The target is an F-box domain-containing protein from Brassica.

Target sequence: MVLSCLARVSRSEHASLSLVSKRHRSLLTTPELYKFRTLLGCTENLIHLCLRIPPDPNPGWFTLSLKPLDRRLVPVRSSFSQPLDAASMVAHGCGIYVMGGRIGGRASSSVMFLDCRSHIMA

Starting minibinder sequence: MLEYSIDDDGTIVVKDNGKVRRFKVASPSNDSSTDFSKEQIEAVFEPLTKIPNVPKQRIYMALDNQ

Predicted complex (target, then binder):
Amino acid sequence: MVLSCLARVSRSEHASLSLVSKRHRSLLTTPELYKFRTLLGCTENLIHLCLRIPPDPNPGWFTLSLKPLDRRLVPVRSSFSQPLDAASMVAHGCGIYVMGGRIGGRASSSVMFLDCRSHIMA
Amino acid sequence: MLEYSIDDDGTIVVKDNGKVRRFKVASPSNDSSTDFSKEQIEAVFEPLTKIPNVPKQRIYMALDNQ
Repeated sequence: MVLSCLARVSRSEHASLSLVSKRHRSLLTTPELYKFRTLLGCTENLIHLCLRIPPDPNPGWFTLSLKPLDRRLVPVRSSFSQPLDAASMVAHGCGIYVMGGRIGGRASSSVMFLDCRSHIMA
Repeated sequence: MLEYSIDDDGTIVVKDNGKVRRFKVASPSNDSSTDFSKEQIEAVFEPLTKIPNVPKQRIYMALDNQ
């Protein structure tokens, strides 16, 4: 019941909902929600951007809705401010893989995955 | 004046009153198409032009449909 109601809420509002309710934040990371969104025809095209904006020395992630009246950059609330100097990024499926680069000036062999639905980086 | 161009390597170059910004686009794809439409590019650039002092950088862009 709650998932079907939440499935109809625009993804541009997900960051706000996550800030004001731990229950909604938890539900917004649930794969079943996105299955409901597909079933209900409520999916949305969303552009993810990785931008470095001074004075923050590290790049951050932002989302942008393609809806004409809702074109604003929404910061990704999940604070995974990974240094991405010289990293390679590949979008695939429901997420973005971030590979290599430098962390603290040292080359990294790690591969990280940003889930575009939950914005949890692993 | 805002002008867009696409270089041979697919880099999008934006000139805005003498400022030059470069974008490299990567598309999450369930098919092989990686091109963003002109409308999608404009949707990204409009809010970016409102942010002061954004340095030259490679901007990674990905589209998802969830």

All structures and binding outcomes described here come from computational prediction, not from measurement.

## Trial 1

I59→A/L63→N is predicted to bind far worse than the starting design. Both positions lie in the binder's last strand, which pairs with a target strand. There I59 packs against target L51, and L63 against target N45. The variant has no reliable pose, so its contacts are unknown, but shortening one hydrophobic side chain and making the other polar plausibly weakens the packing alongside the paired strands. The starting design remains the template.

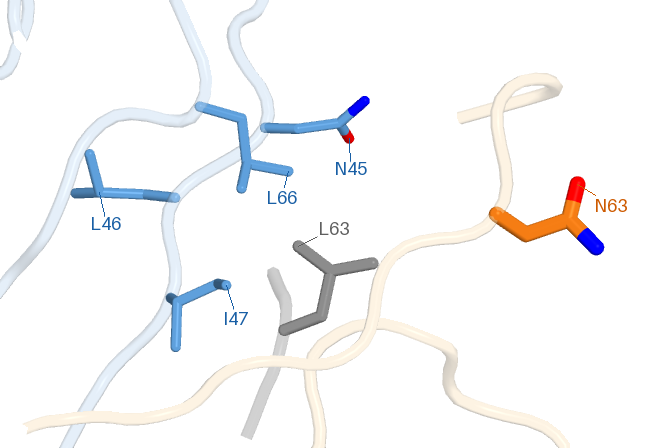
L63→N, laid onto the earlier design's pose, near target N45, L46, I47 and L66, with the old side chain gray, the new one orange and target residues blue. Each close-up shows one of several predicted models, with close polar atoms joined by dashes; the text goes by what most predictions agree on, which may be fewer bonds.

## Trial 2

P47→A/D64→H/N65→R is expected to enhance affinity. In the binder's helix, A47 keeps proline's contact with target L73 and adds target L64, and alanine is also the better helix former. On the strand, H64 gives up aspartate's salt bridge to target R11 and hydrogen bond to target H48, but keeps the backbone bond to target L46 and packs against target C94 and C116. R65 still hydrogen-bonds to target T43 and now lies against it and target N45. The gain cannot be assigned to one mutation, but it shows that the salt bridge is dispensable here. This variant becomes the template.

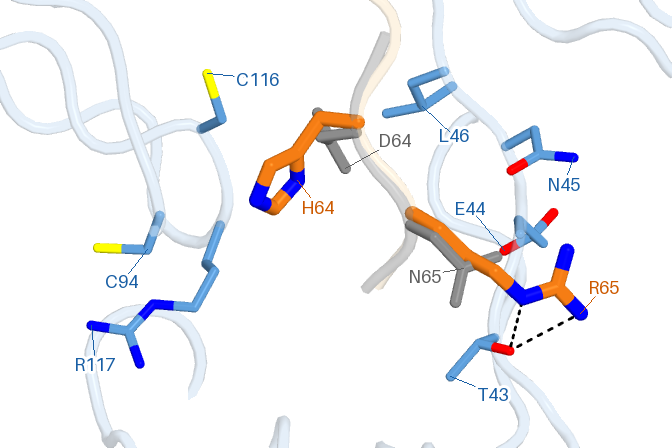
D64→H and N65→R with target T43, E44, N45, L46, C94, C116 and R117.

## Trial 3

With A47→L/R65→K, predicted affinity falls. Leucine reaches the same target residues as alanine, L64 and L73, while nearby binder A43 and V44 lose their contacts with target R71 and L64. The extra bulk may unseat the helix. K65 keeps the positive charge and the packing, but lacks arginine's hydrogen bond to target T43. Either change could be responsible, and neither is kept.

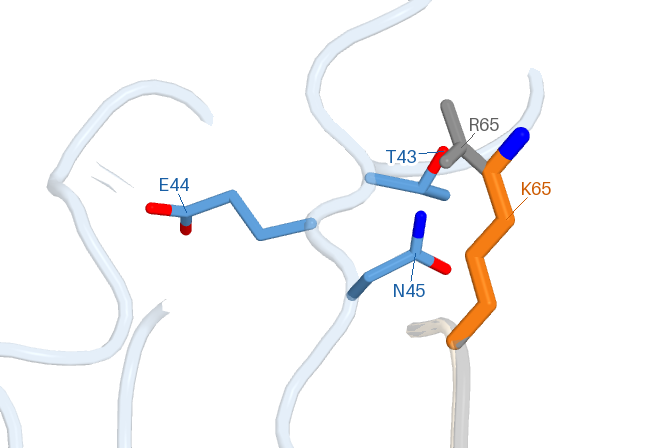
R65→K beside target T43, E44 and N45.

## Trial 4

Q40→M/Y60→I gives a far better predicted binder. In the helix, Q40 rests on target L66, whereas M40 packs on target I47, a good hydrophobic partner for methionine. On the strand, I60 retains the backbone bond to target C50 and the packing on target M89, but gives up tyrosine's contacts with target W61, A91 and I96.

The binder's loop now takes up part of that surface: P28 packs on target A91 and I96, and S29 forms a backbone hydrogen bond with target M89. The smaller residue at 60 may make room for the loop, although its effect is not separated from that of M40. Both mutations enter the template.

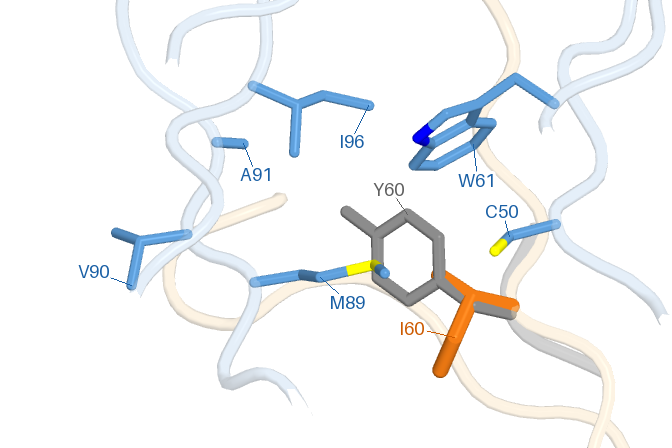
Y60→I among target C50, W61, M89, V90, A91 and I96.

## Trial 5

I51→S/Q66→N is expected to help. In the loop after the binder's helix, I51 packs on target I53 and L73. Serine only grazes L73, but binder V54 picks up the contact with I53, and binder E46 settles against target R71. At the C-terminus, N66 loses glutamine's packing on target Y34 and gains a hydrogen bond to target R11, while holding on to target R37, E44 and R117. The shorter amide may suit this polar patch better. The pair is carried forward into the template.

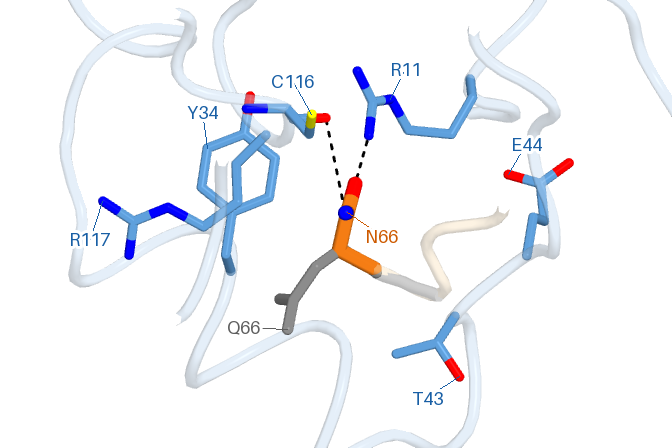
Q66→N with target R11, Y34, T43, E44, C116 and R117.

## Trial 6

Predicted affinity drops sharply with P55→Q/I59→F. In the template, loop residue P55 rests on target P54, and I59 packs against target L49 and L51. No dependable pose emerges for the variant. Glutamine may loosen the loop leading into the strand, or phenylalanine may fit poorly against the leucines. Both smaller and larger replacements of I59 have now fared badly, though each came with another mutation. The template is unchanged.

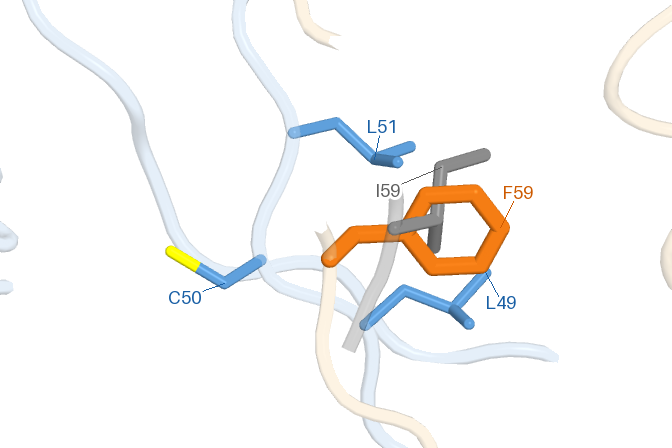
I59→F next to target L49, C50 and L51.

## Trial 7

E46→A/K50→V/P55→R is expected to hurt badly. Binder E46 forms a salt bridge with target R71, which K50, further along the helix, only brushes. The mutations remove that bridge and replace the proline on target P54 with a flexible, positive side chain near target R52. These are plausible costs, but the variant cannot be placed with confidence, so they remain inferences. None of the mutations is retained.

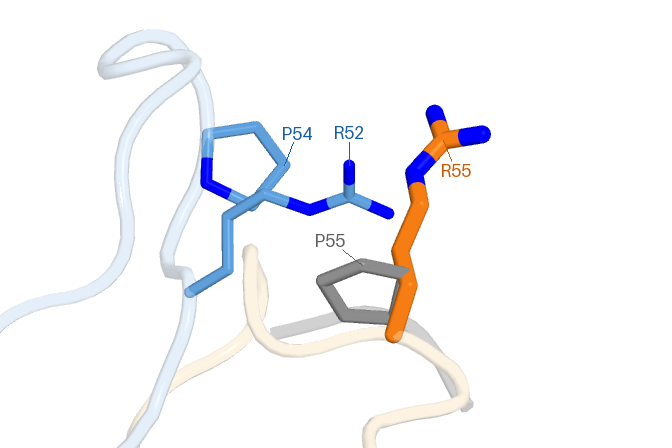
P55→R near target R52 and P54.

## Trial 8

I60→Y/H64→N makes a much poorer predicted binder. The restored tyrosine keeps the backbone pairing and hydrogen-bonds to the backbone of target A87, but binder P28 loses its packing on target M89, V90 and I96. This supports the idea that an aromatic ring at 60 competes with the loop. N64 preserves the backbone bond to target L46 and the contact with target C116, yet loses histidine's packing on target H48, which may add to the cost. The template keeps I60 and H64.

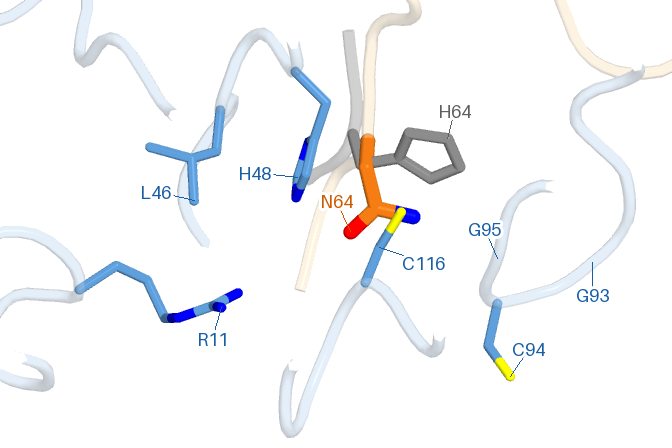
H64→N with target R11, L46, H48, G93, C94, G95 and C116.

## Trial 9

A47→F/V54→I is predicted to bind much worse. F47 extends beyond target L64 and L73 to reach target R71 and R72, while I54 simply keeps valine's contact with target I53. Elsewhere, binder P28 loses target M89 and I96, and S29 no longer packs on target V90. As with leucine, extra bulk at 47 may shift how the binder sits, so that more local contact comes at a price elsewhere. The variant is set aside.

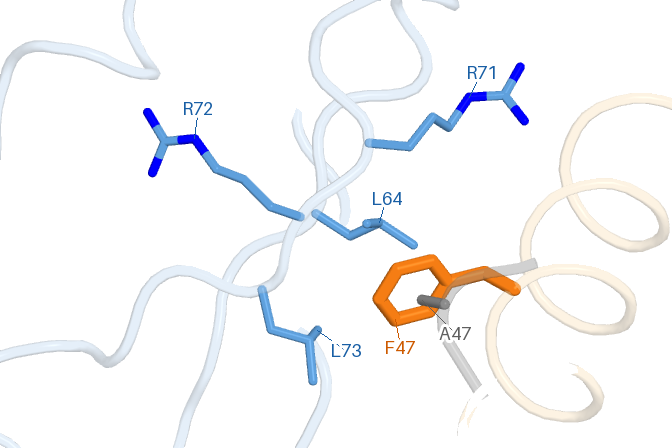
A47→F against target L64, R71, R72 and L73.

## Trial 10

A43→D/R65→V is expected to reduce affinity severely. In the template, helix residue A43 sits against target R71, and R65 hydrogen-bonds to target T43. Aspartate might seem a natural partner for R71, but it also puts a charge close to hydrophobic target I47, L64 and L66. Valine cannot make a side-chain hydrogen bond. With no trustworthy pose, these explanations cannot be told apart, and the template stands.

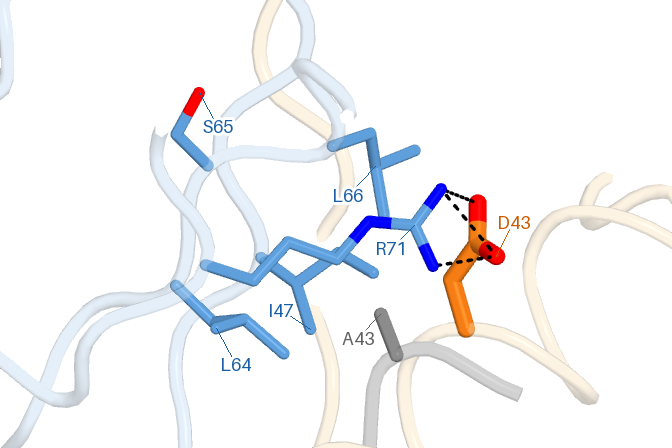
A43→D near target I47, L64, S65, L66 and R71.

## Trial 11

For P28→S/E46→V, predicted affinity falls steeply. P28 covers target M89, V90, A91 and I96, whereas serine touches only A91. Binder S29 also loses its backbone bonds to target M89 and A91, suggesting that proline shapes the loop as well as supplying hydrophobic surface. In the helix, V46 makes no lasting target contact. Binder E39 takes over the salt bridge to target R71, apparently without making up for the losses. Neither mutation is adopted.

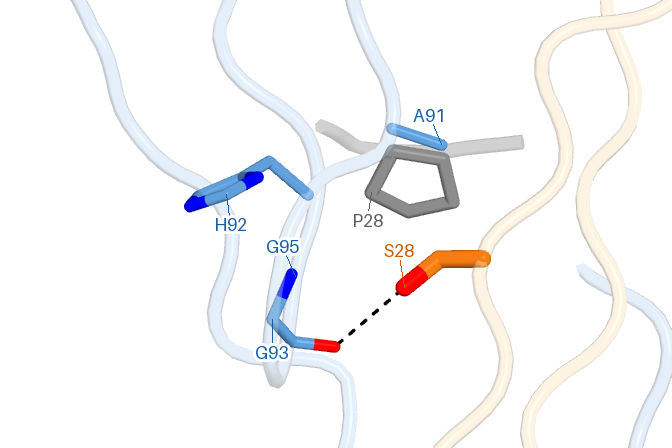
P28→S, with the old binder laid onto the new pose, near target A91, H92, G93 and G95.

## Trial 12

S51→M/M61→H/A62→S is a far poorer predicted binder. M51 restores loop packing on target I53 and L73, though binder V54 loses I53. On the strand, M61 packs on target L49, which the more polar histidine scarcely reaches. S62 lacks the backbone hydrogen bond that A62 makes with target H48. Disruption in the middle of the paired strand is a likely cause, and the template stays as it is.

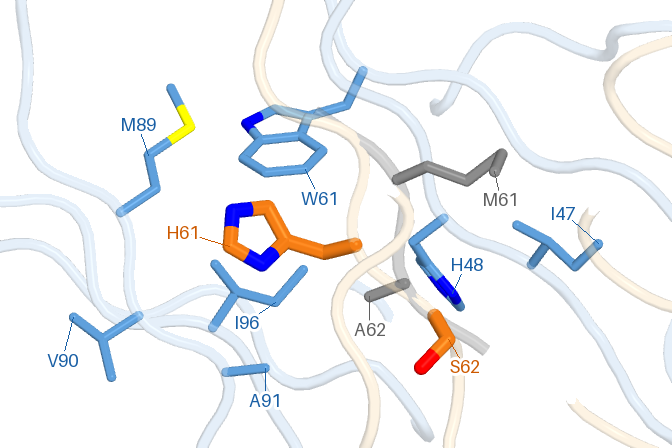
M61→H and A62→S with target I47, H48, W61, M89, V90, A91 and I96.

## Trial 13

S29→A/E46→S is predicted to bind worse. Loop residue S29 packs on target V90 and makes backbone bonds to target M89 and A91, while A29 only skims V90 and A91. Alanine has the same backbone groups, so serine may help by favoring the loop's shape. S46, like valine before it, has no persistent target contact, and the salt bridge to target R71 is lost. The template keeps S29 and E46.

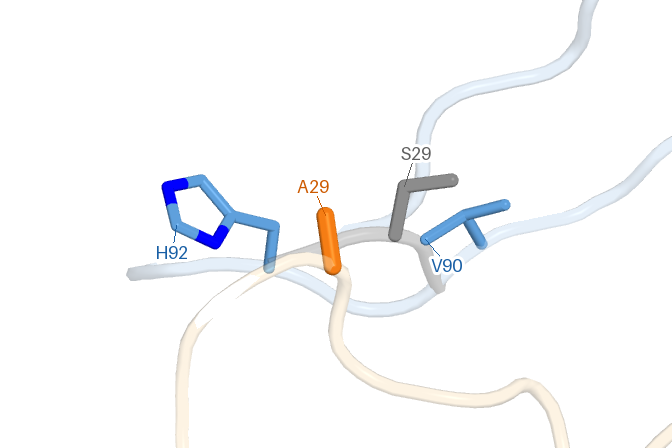
S29→A, with the old binder laid onto the new pose, beside target V90 and H92.

## Trial 14

P28→I/I60→W/R65→H is expected to hurt considerably. W60 spreads over target W61, M89, V90, A91 and I96, much of the surface that P28 covers in the template. I28 finds no stable contact, and binder S29 loses its backbone bonds to the target. H65 hydrogen-bonds to target T43, E44 and N45, so the loop looks the likelier source of the loss. A large ring seems a poor substitute for a seated loop, and the variant is not kept.

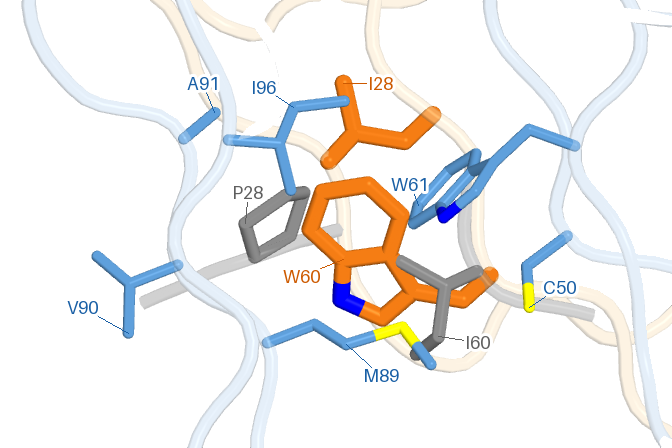
I60→W and P28→I with target C50, W61, M89, V90, A91 and I96.

## Trial 15

E39→D/Q57→D brings a large fall in predicted affinity. Helix residue E39 packs on target L66, while Q57, early in the last strand, packs on target L51 and R52 and hydrogen-bonds to the R52 backbone. The variant's pose is uncertain. Aspartate is shorter than either residue and cannot donate a side-chain hydrogen bond as glutamine can, which may outweigh any attraction to target R52. The template is retained.

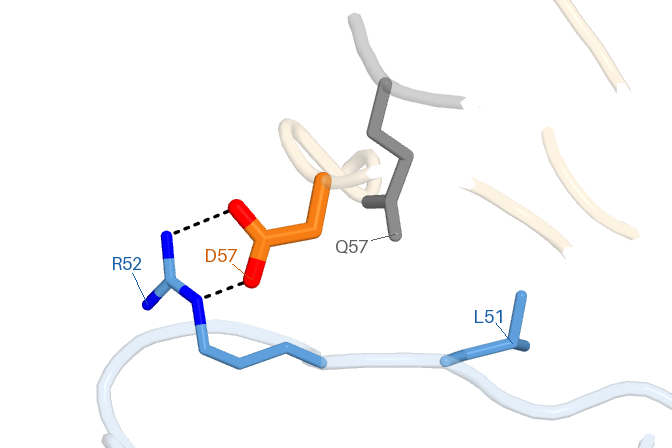
Q57→D beside target L51 and R52.

## Trial 16

P28→S/A62→R is predicted to bind far worse. R62 keeps the backbone pairing with target H48, packs on target A91 and I96, and hydrogen-bonds to the backbones of target G93 and G95. However, S28 hardly meets A91, and binder S29 loses its hold on target M89, V90 and A91. The S29 bonds vanish in every variant that replaces P28, so arginine need not be the cause, but its new contacts do not rescue the design. Neither mutation is carried forward.

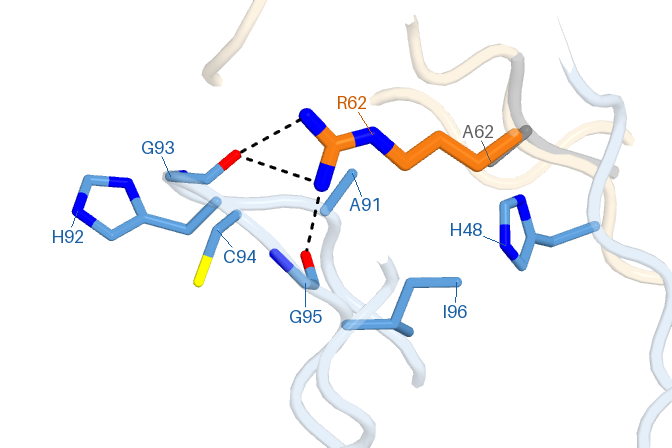
A62→R with target H48, A91, H92, G93, C94, G95 and I96.

## The final design and what the target favors

The best design is the template from trial 5, which carries Q40→M/P47→A/I51→S/Y60→I/D64→H/N65→R/Q66→N. It is predicted to bind far better than the starting design, with a confidently modelled interface.

Final sequence: MLEYSIDDDGTIVVKDNGKVRRFKVASPSNDSSTDFSKEMIEAVFEALTKSPNVPKQRIIMALHRN

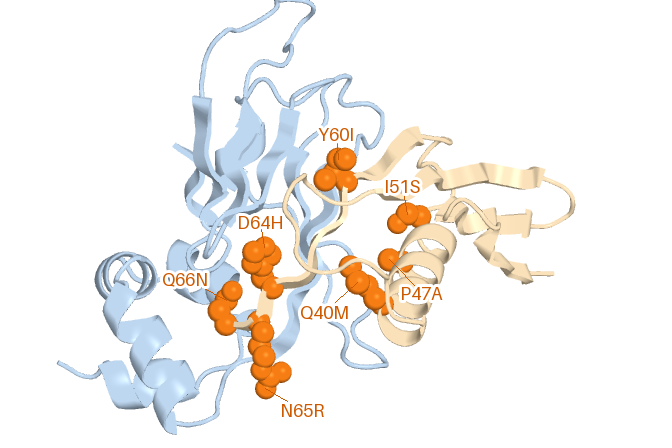
The final complex, with the target pale blue, the binder pale orange and side chains that differ from the start shown as orange spheres.

The predictions favor a binder built around strand pairing, with the backbones of binder residues 60, 62, 64 and 66 bonded to target C50, H48, L46 and E44. Along that strand, they favor non-aromatic hydrophobic side chains: I59 and M61 against target L49 and L51, and L63 against target N45 and I47. The ends suit polar residues, with Q57 reaching target R52, H64 packing on target H48, R65 bonding to target T43 and N66 to target R11.

On one side of the strand, the favored helix offers M40 and V44 to target I47, small alanines at 43 and 47, and E46 for target R71, followed by P55 resting on target P54. On the other side, binder P28 and S29 lie on target M89 to A91, with a compact I60 leaving them room.

The predictions argue against aromatics at binder positions 59 and 60, bulk at 47, charge at 43, polar replacements at 61 and 63, and the loss of P28 or P55. Since mutations always came in groups, these preferences are inferred. The most consistent pattern is that a larger side chain's extra contacts do not pay when the loop at 28 and 29 loses its own.